# Substitutions in a minibinder against a RelE/ParE family toxin

The target is a type II toxin-antitoxin system RelE/ParE family toxin from Flavobacteriales.

Target sequence: MTYNLVILPQAQDEIHKAFEYYQHLSASALTNFDKQLEQVYHNLETNPFYQIRYKHLRAIPFKSFPFLVFFDVDQENYIIYIYSLFHTSQDPSKYPIR

Starting binder sequence: QYPLTLKEMRKQMSPMVQIALIQIKLKNSGGLSEAKKAALRVRLVELQAQLKEAREQARARAAADAQ

Predicted complex (target, then binder):
Amino acid sequence: MTYNLVILPQAQDEIHKAFEYYQHLSASALTNFDKQLEQVYHNLETNPFYQIRYKHLRAIPFKSFPFLVFFDVDQENYIIYIYSLFHTSQDPSKYPIR
Amino acid sequence: QYPLTLKEMRKQMSPMVQIALIQIKLKNSGGLSEAKKAALRVRLVELQAQLKEAREQARARAAADAQ
């Protein structure tokens, strides 16, 4: 059994903004960002039990990009909720609530 | 706002983002089947039409607001 990932509204907005940013920056940056997002998705599908980093949320970092993905695991229903794509240069006090 | 899958998220990116990703994939297409390339080209045409429509609507709104 693998986990089903769903992206919550805050993370949707943050991912949209990142795609737009990298599209305007360069073709290479856009492609590498998309590949990293895909890699994070695959890692979480197979093993989502990363360290809890903030309240109930676990985090997985992007390679080569300054982002953490905050998520929660509903192990009973095999669902992973992606809460936020958080820019690591931001103050930790701005981590997602909930 | 509804939770979305990654596939659904990609379909909701702006036409400009989606076009850019497809163009890069076609440019670096050494591992893609001819069927996959053809499907990407069809999708590219659809997205270019969406972008054209969005630009026409934006011009019409700007013209209306200037009245």
């Amino acid at each position: 059994m693998t986990y089903n990932l769903v992206i919550l509204p805050q993370a949707q907005d943050e991912i949209h903004k990142a795609f737009e940013y990298y599209q305007h920056l360069s073709a290479s940056a856009l492609t590498n960002f998309d590949k990293q997002l895909e890699q994070v998705y695959h890692n979480l599908e197979t093993n989502p039990f990363y360290q809890i980093r903030y309240k109930h949320l676990r985090a997985i970092p992007f390679k080569s990009f300054p982002f953490l993905v905050f998520f929660d695991v509903d192990q009973e229903n095999y669902i992973i909720y992606i809460y936020s794509l958080f820019h690591t240069s931001q103050d930790p006090s701005k981590y997602p609530i909930r | 706002q509804y939770p979305l899958t990654l596939k659904e998220m990609r379909k909701q990116m702006s036409p400009m983002v989606q076009i850019a990703l497809i163009q890069i994939k076609l440019k670096n297409s050494g591992g893609l089947s001819e069927a996959k390339k053809a499907a990407l080209r069809v999708r590219l045409v659809e997205l270019q039409a969406q972008l054209k429509e969005a630009r026409e609507q934006a011009r019409a709104r700007a013209a209306a607001d200037a009245q």

The site comprises a target strand (L5 to I7), the adjoining L8, a helical stretch from P9 to Q23, and a second from A27 to E45. The binder's N-terminal loop runs along the strand, and its first helix lies against the helical stretches. All structures and outcomes here are predictions, with no experiment behind them.

Each round modifies the template, the best design so far, which is replaced only when a variant ranks better. Substitutions always refer to the binder.

## 1. V17D

V17D ranks worse than the starting design. In the first helix, V17 rests against target F19, E20 and Q23, whereas the aspartate variant cannot be placed reliably. A carboxylate probably suits neither the aromatic ring nor the like charge of target E20.

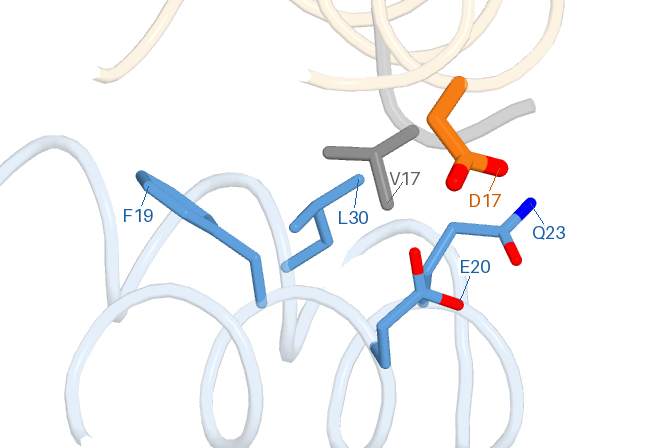
V17D near target F19, E20, Q23 and L30, with the old side chain gray, the new one orange and target residues blue. Throughout, dashed lines are the polar contacts of just the one model drawn; the discussion ignores those that don't recur across predictions.

## 2. Q1P and V17N

Together, Q1P and V17N come out far behind in the prediction. Binder Q1 originally touches target P9, but the variant has no dependable pose. Neutral, polar asparagine may cover target F19 poorly, though the proline could also contribute.

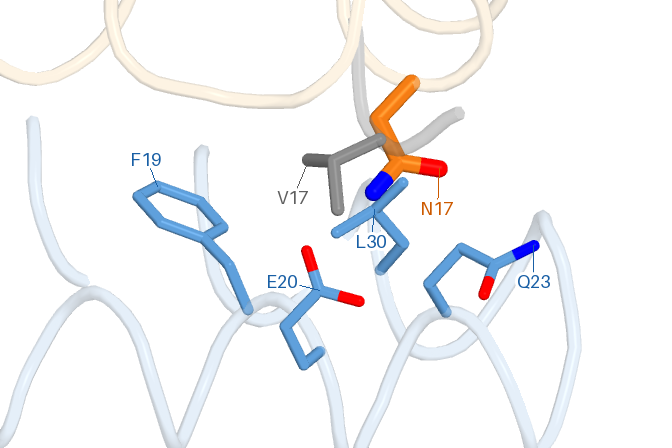
V17N beside target F19, E20, Q23 and L30.

## 3. L4V and Q12P

The combination of L4V and Q12P is expected to hurt. Binder L4 forms a backbone hydrogen bond with target I7 and leans on target Q12, while binder Q12 only grazes target H16. The variant's placement is uncertain. Valine shortens the loop side chain and proline can disrupt the helix, so either could be responsible.

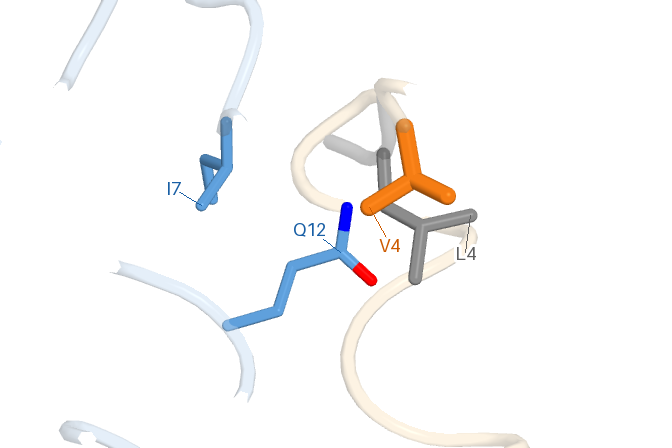
L4V with target I7 and Q12.

## 4. M9Y and M13P

With M9Y and M13P, the design ranks worse. Both methionines lie in the first helix, M9 against target I7, Q12, I15 and H16, and M13 against target H16 and F19. No reliable binding mode emerges. A helix-breaking proline is a plausible cause, but the tyrosine is not tested separately.

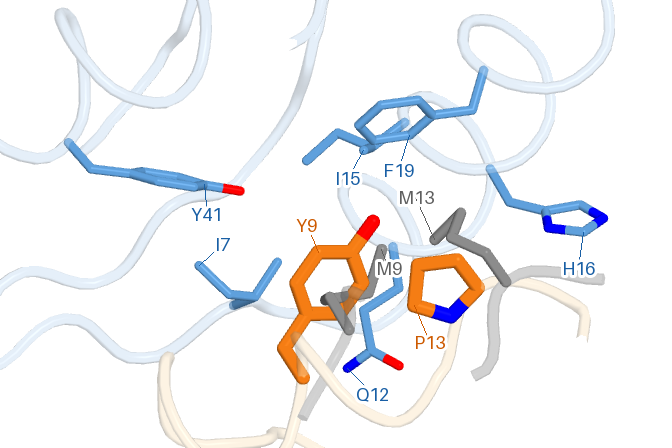
M9Y and M13P among target I7, Q12, I15, H16, F19 and Y41.

## 5. L4F and V17A

L4F paired with V17A ranks far worse. The model no longer settles on a position for the binder. Phenylalanine adds bulk beside the target strand, while alanine leaves less hydrophobic surface to meet target F19.

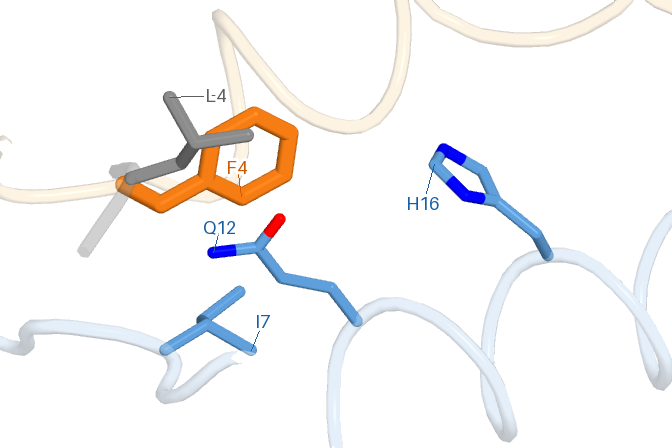
L4F near target I7, Q12 and H16.

## 6. Q12S and V17S

Q12S and V17S come out behind in the prediction, and the docking is uncertain. Since binder Q12 contributes little contact, replacing the valine at target F19 with a small polar residue is the likelier cause.

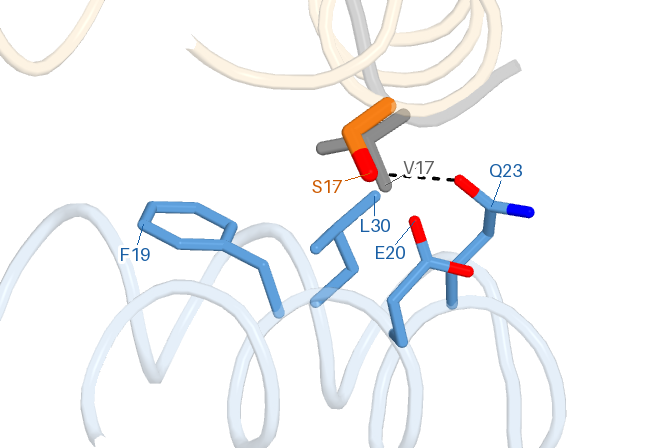
V17S alongside target F19, E20, Q23 and L30.

## 7. Q1N and L4F

Q1N with L4F ranks about level with the template. N1 loses the contact with target P9, and F4 only brushes target L5, V6 and I7, without the backbone hydrogen bond. Binder L6 trades target I7 for E38. The contacts do not explain the steady ranking, but this tolerance of F4 points toward V17A as the liability in round 5.

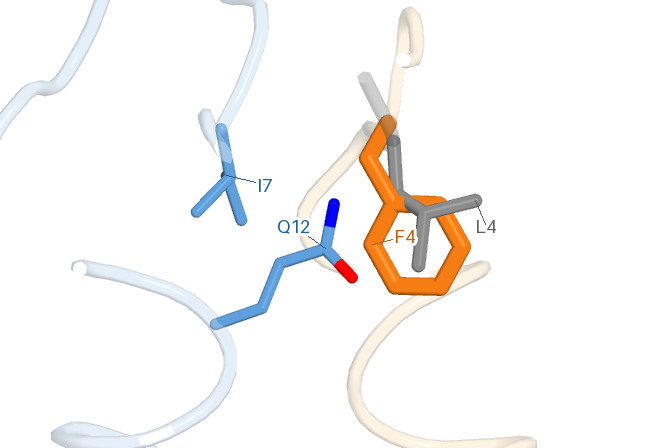
L4F next to target I7 and Q12.

## 8. M9F

M9F comes out ahead in the prediction. Phenylalanine meets the same target residues as methionine: I7, Q12, I15 and H16. Its rigid ring may fill this partly hydrophobic patch more completely. The gain comes even though binder L6 leaves target I7, binder M16 draws back from target Q23, and binder S14 loses its hydrogen bond to target E20. The M9F design becomes the template.

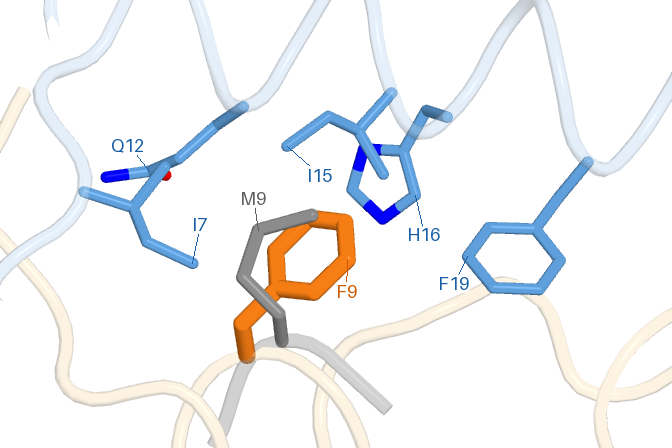
M9F amid target I7, Q12, I15, H16 and F19.

## 9. Y2F and Q12K

Y2F and Q12K leave the ranking essentially unchanged. Loop residue 2 bonds to target Q12 through its backbone, which requires no tyrosine hydroxyl. Binder residue 12 makes no lasting contact as either glutamine or lysine.

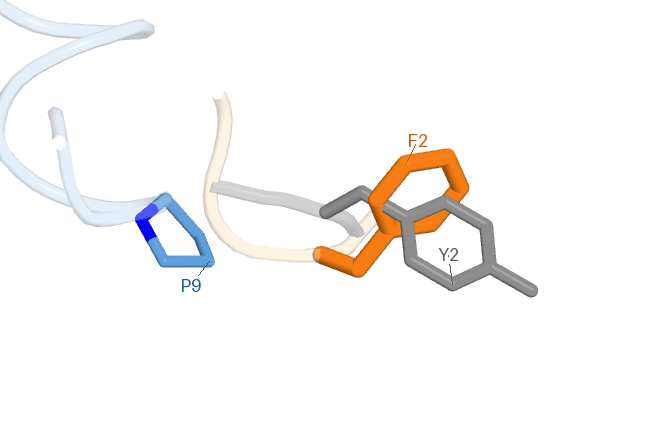
Y2F near target P9.

## 10. Q1E

Q1E is expected to hurt. Glutamate only skims target P9, where glutamine sits more closely, and a charge may be a poor partner for that nonpolar ring. The salt bridge from binder R10 to target D34 disappears, but it also does so in round 9 without penalty.

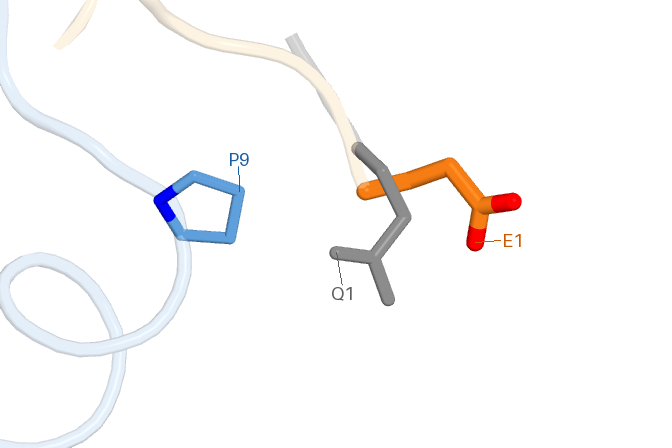
Q1E beside target P9.

## 11. A20S

A20S makes little difference to the ranking. In the first helix, serine turns alanine's packing contact with target Q23 into a hydrogen bond, and binder Q1 gains bonds to target Q12 and D13. Such bonds may do little more than replace those made with water.

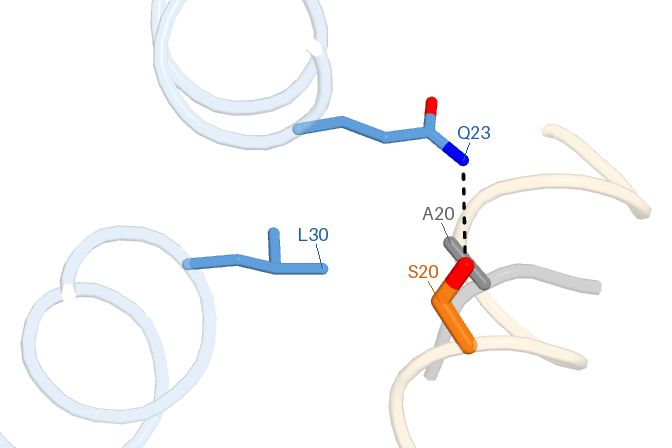
A20S with target Q23 and L30.

## 12. Q1Y and L4Y

The pair Q1Y and L4Y ranks far worse. The loop's contacts with target I7, P9 and Q12 give way to an unresolved pose. Two added rings may crowd this region, although round 7 shows that an aromatic residue at position 4 can be tolerated.

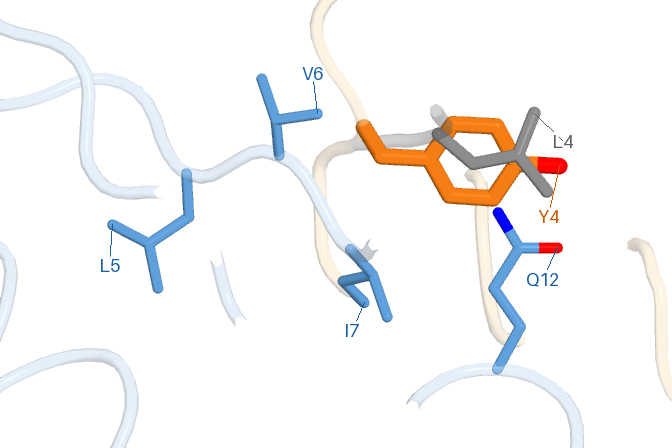
L4Y near target L5, V6, I7 and Q12.

## 13. L6H and V17Q

L6H with V17Q falls far behind in the prediction. In the template, binder L6 lies against target Y41 and binder V17 against target F19 and E20. The variant has no trustworthy placement, possibly because both aromatic target residues lose an aliphatic partner to a more polar one.

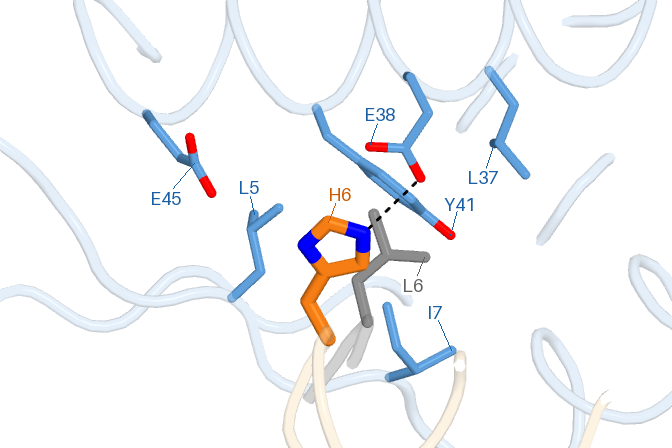
L6H among target L5, I7, L37, E38, Y41 and E45.

## 14. M16K

M16K ranks on a par with the template. In the first helix, lysine rests on target Q23, which methionine hardly reaches. This apparently peripheral position accepts a long charged side chain without predicted benefit.

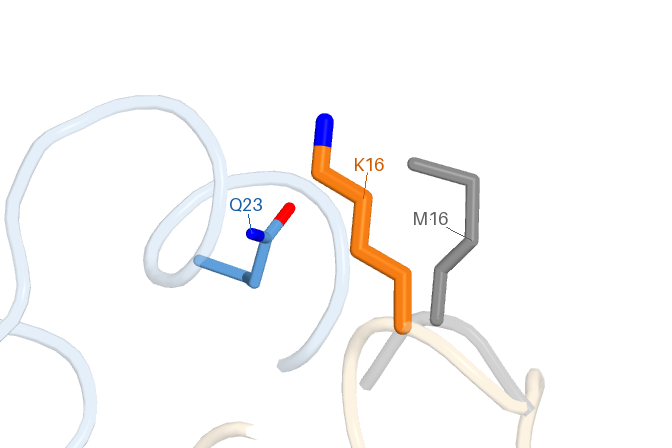
M16K next to target Q23.

## 15. L4I

L4I is expected to be neutral. Isoleucine preserves both the backbone hydrogen bond to target I7 and the contact with target Q12, consistent with its similar size and hydrophobicity.

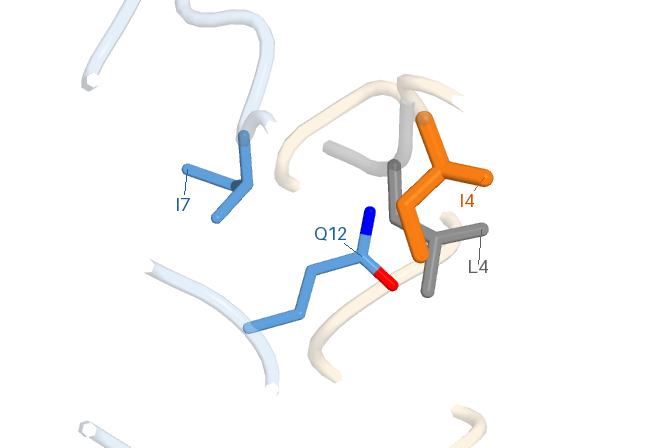
L4I beside target I7 and Q12.

## 16. P3W and M13K

P3W and M13K together rank about the same as the template. Tryptophan covers target V6 and L8, as proline does. K13 leaves target H16 but stays on F19 and forms a salt bridge with D34, which binder R10 releases. Lysine's hydrocarbon stem may stand in for methionine.

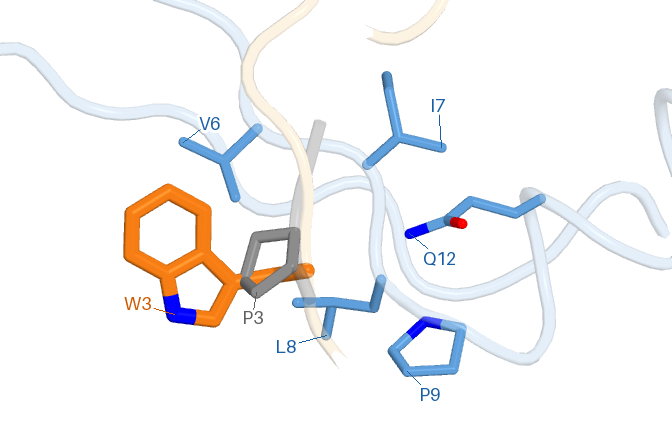
P3W along target V6, I7, L8, P9 and Q12.

## 17. Q1M and A20G

Q1M with A20G comes out far ahead in the prediction. M1 contacts target Q12 as well as P9, while G20 only lightly touches target Q23 and L30, having lost alanine's closer contact with Q23. The binder shifts: its P3 moves from target V6 to P9, and its L6 pairs with the backbone of target L5. Methionine may suit the proline ring, and glycine may let the helix resettle, but their effects are not separated. Both join F9 in the template.

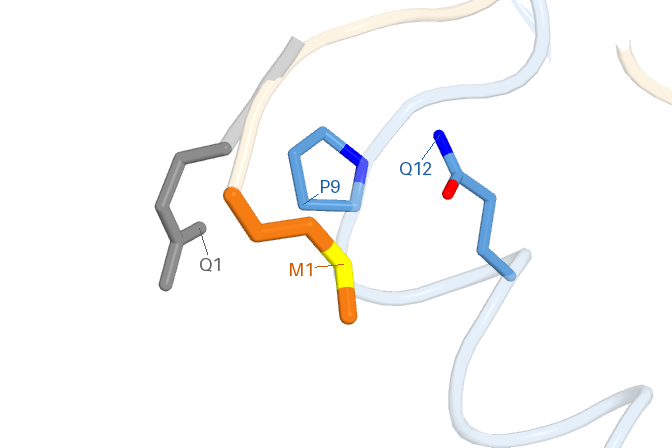
Q1M near target P9 and Q12.

## 18. M1D

M1D ranks far worse. The shorter, charged aspartate keeps target P9 but loses Q12. Binder P3 also leaves target P9, and binder M16 leaves target H16 and F19, despite new contacts farther along the helix. Methionine thus appears to support the shifted arrangement in this template.

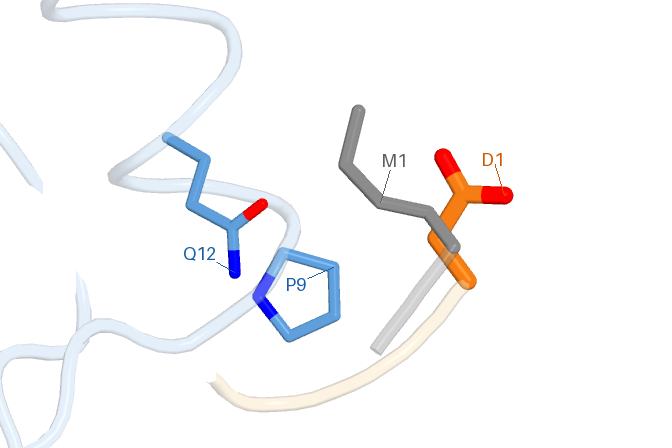
M1D with target P9 and Q12.

## 19. M1D and P15L

M1D combined with P15L ranks better than the template. D1 makes only a glancing contact with target P9, and binder residue 15 has no persistent target contact before or after. Binder R10 gains target Y41 and binder M13 gains target I15, while binder F9 loses target H16 and binder L21 loses target L30.

Because M1D alone is unfavorable, the improvement can be assigned to P15L in this background. Leucine restores a backbone amide hydrogen and may regularize the first helix, helping indirectly. Both substitutions are carried forward.

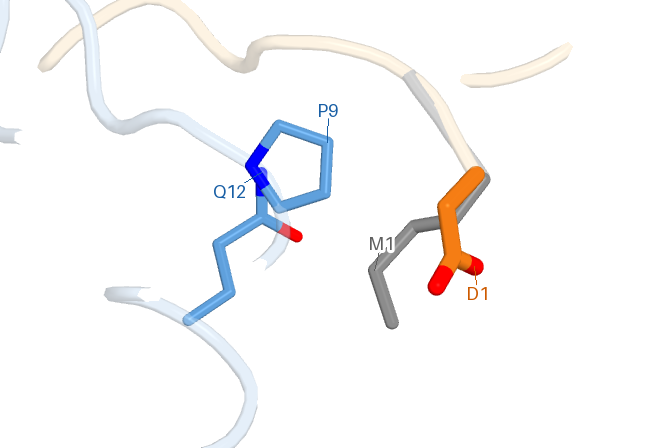
M1D beside target P9 and Q12.

## The final design

The best design comes from round 19 and carries Q1D, M9F, P15L and A20G relative to the start. It ranks far better than the starting binder, and its interface is predicted with confidence.

Final sequence: DYPLTLKEFRKQMSLMVQIGLIQIKLKNSGGLSEAKKAALRVRLVELQAQLKEAREQARARAAADAQ

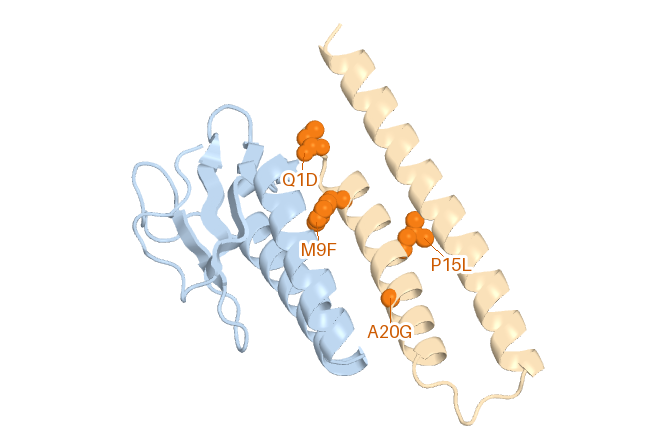
The final complex, with the target pale blue, the binder pale orange and side chains that differ from the start as orange spheres.

## What the target favors

The predictions favor a loop held along the target strand, followed by a helix with a largely hydrophobic face. Binder positions 2, 4 and 6 supply backbone hydrogen bonds to target Q12, I7 and L5, respectively, with leucine or isoleucine suitable at 4. Phenylalanine is preferred to methionine at 9, against target I7, Q12 and I15. Binder M13, M16 and V17 surround target F19. Binder L6 and R10 meet target Y41, R10 also pairs with target E38, and binder L21 and I24 extend the interface to target A27.

Valine is best retained at 17, since every variant replacing it ranks worse, although only aspartate is tested alone. Position 1 depends on context: methionine accompanies a large predicted gain alongside G20, and acidic residues rank worse as single changes, yet aspartate is accommodated with L15.

The predictions argue against proline within the first helix, most directly at 15, and against paired tyrosines at 1 and 4. An added hydrogen bond or closer contact at target Q23 brings no predicted advantage by itself.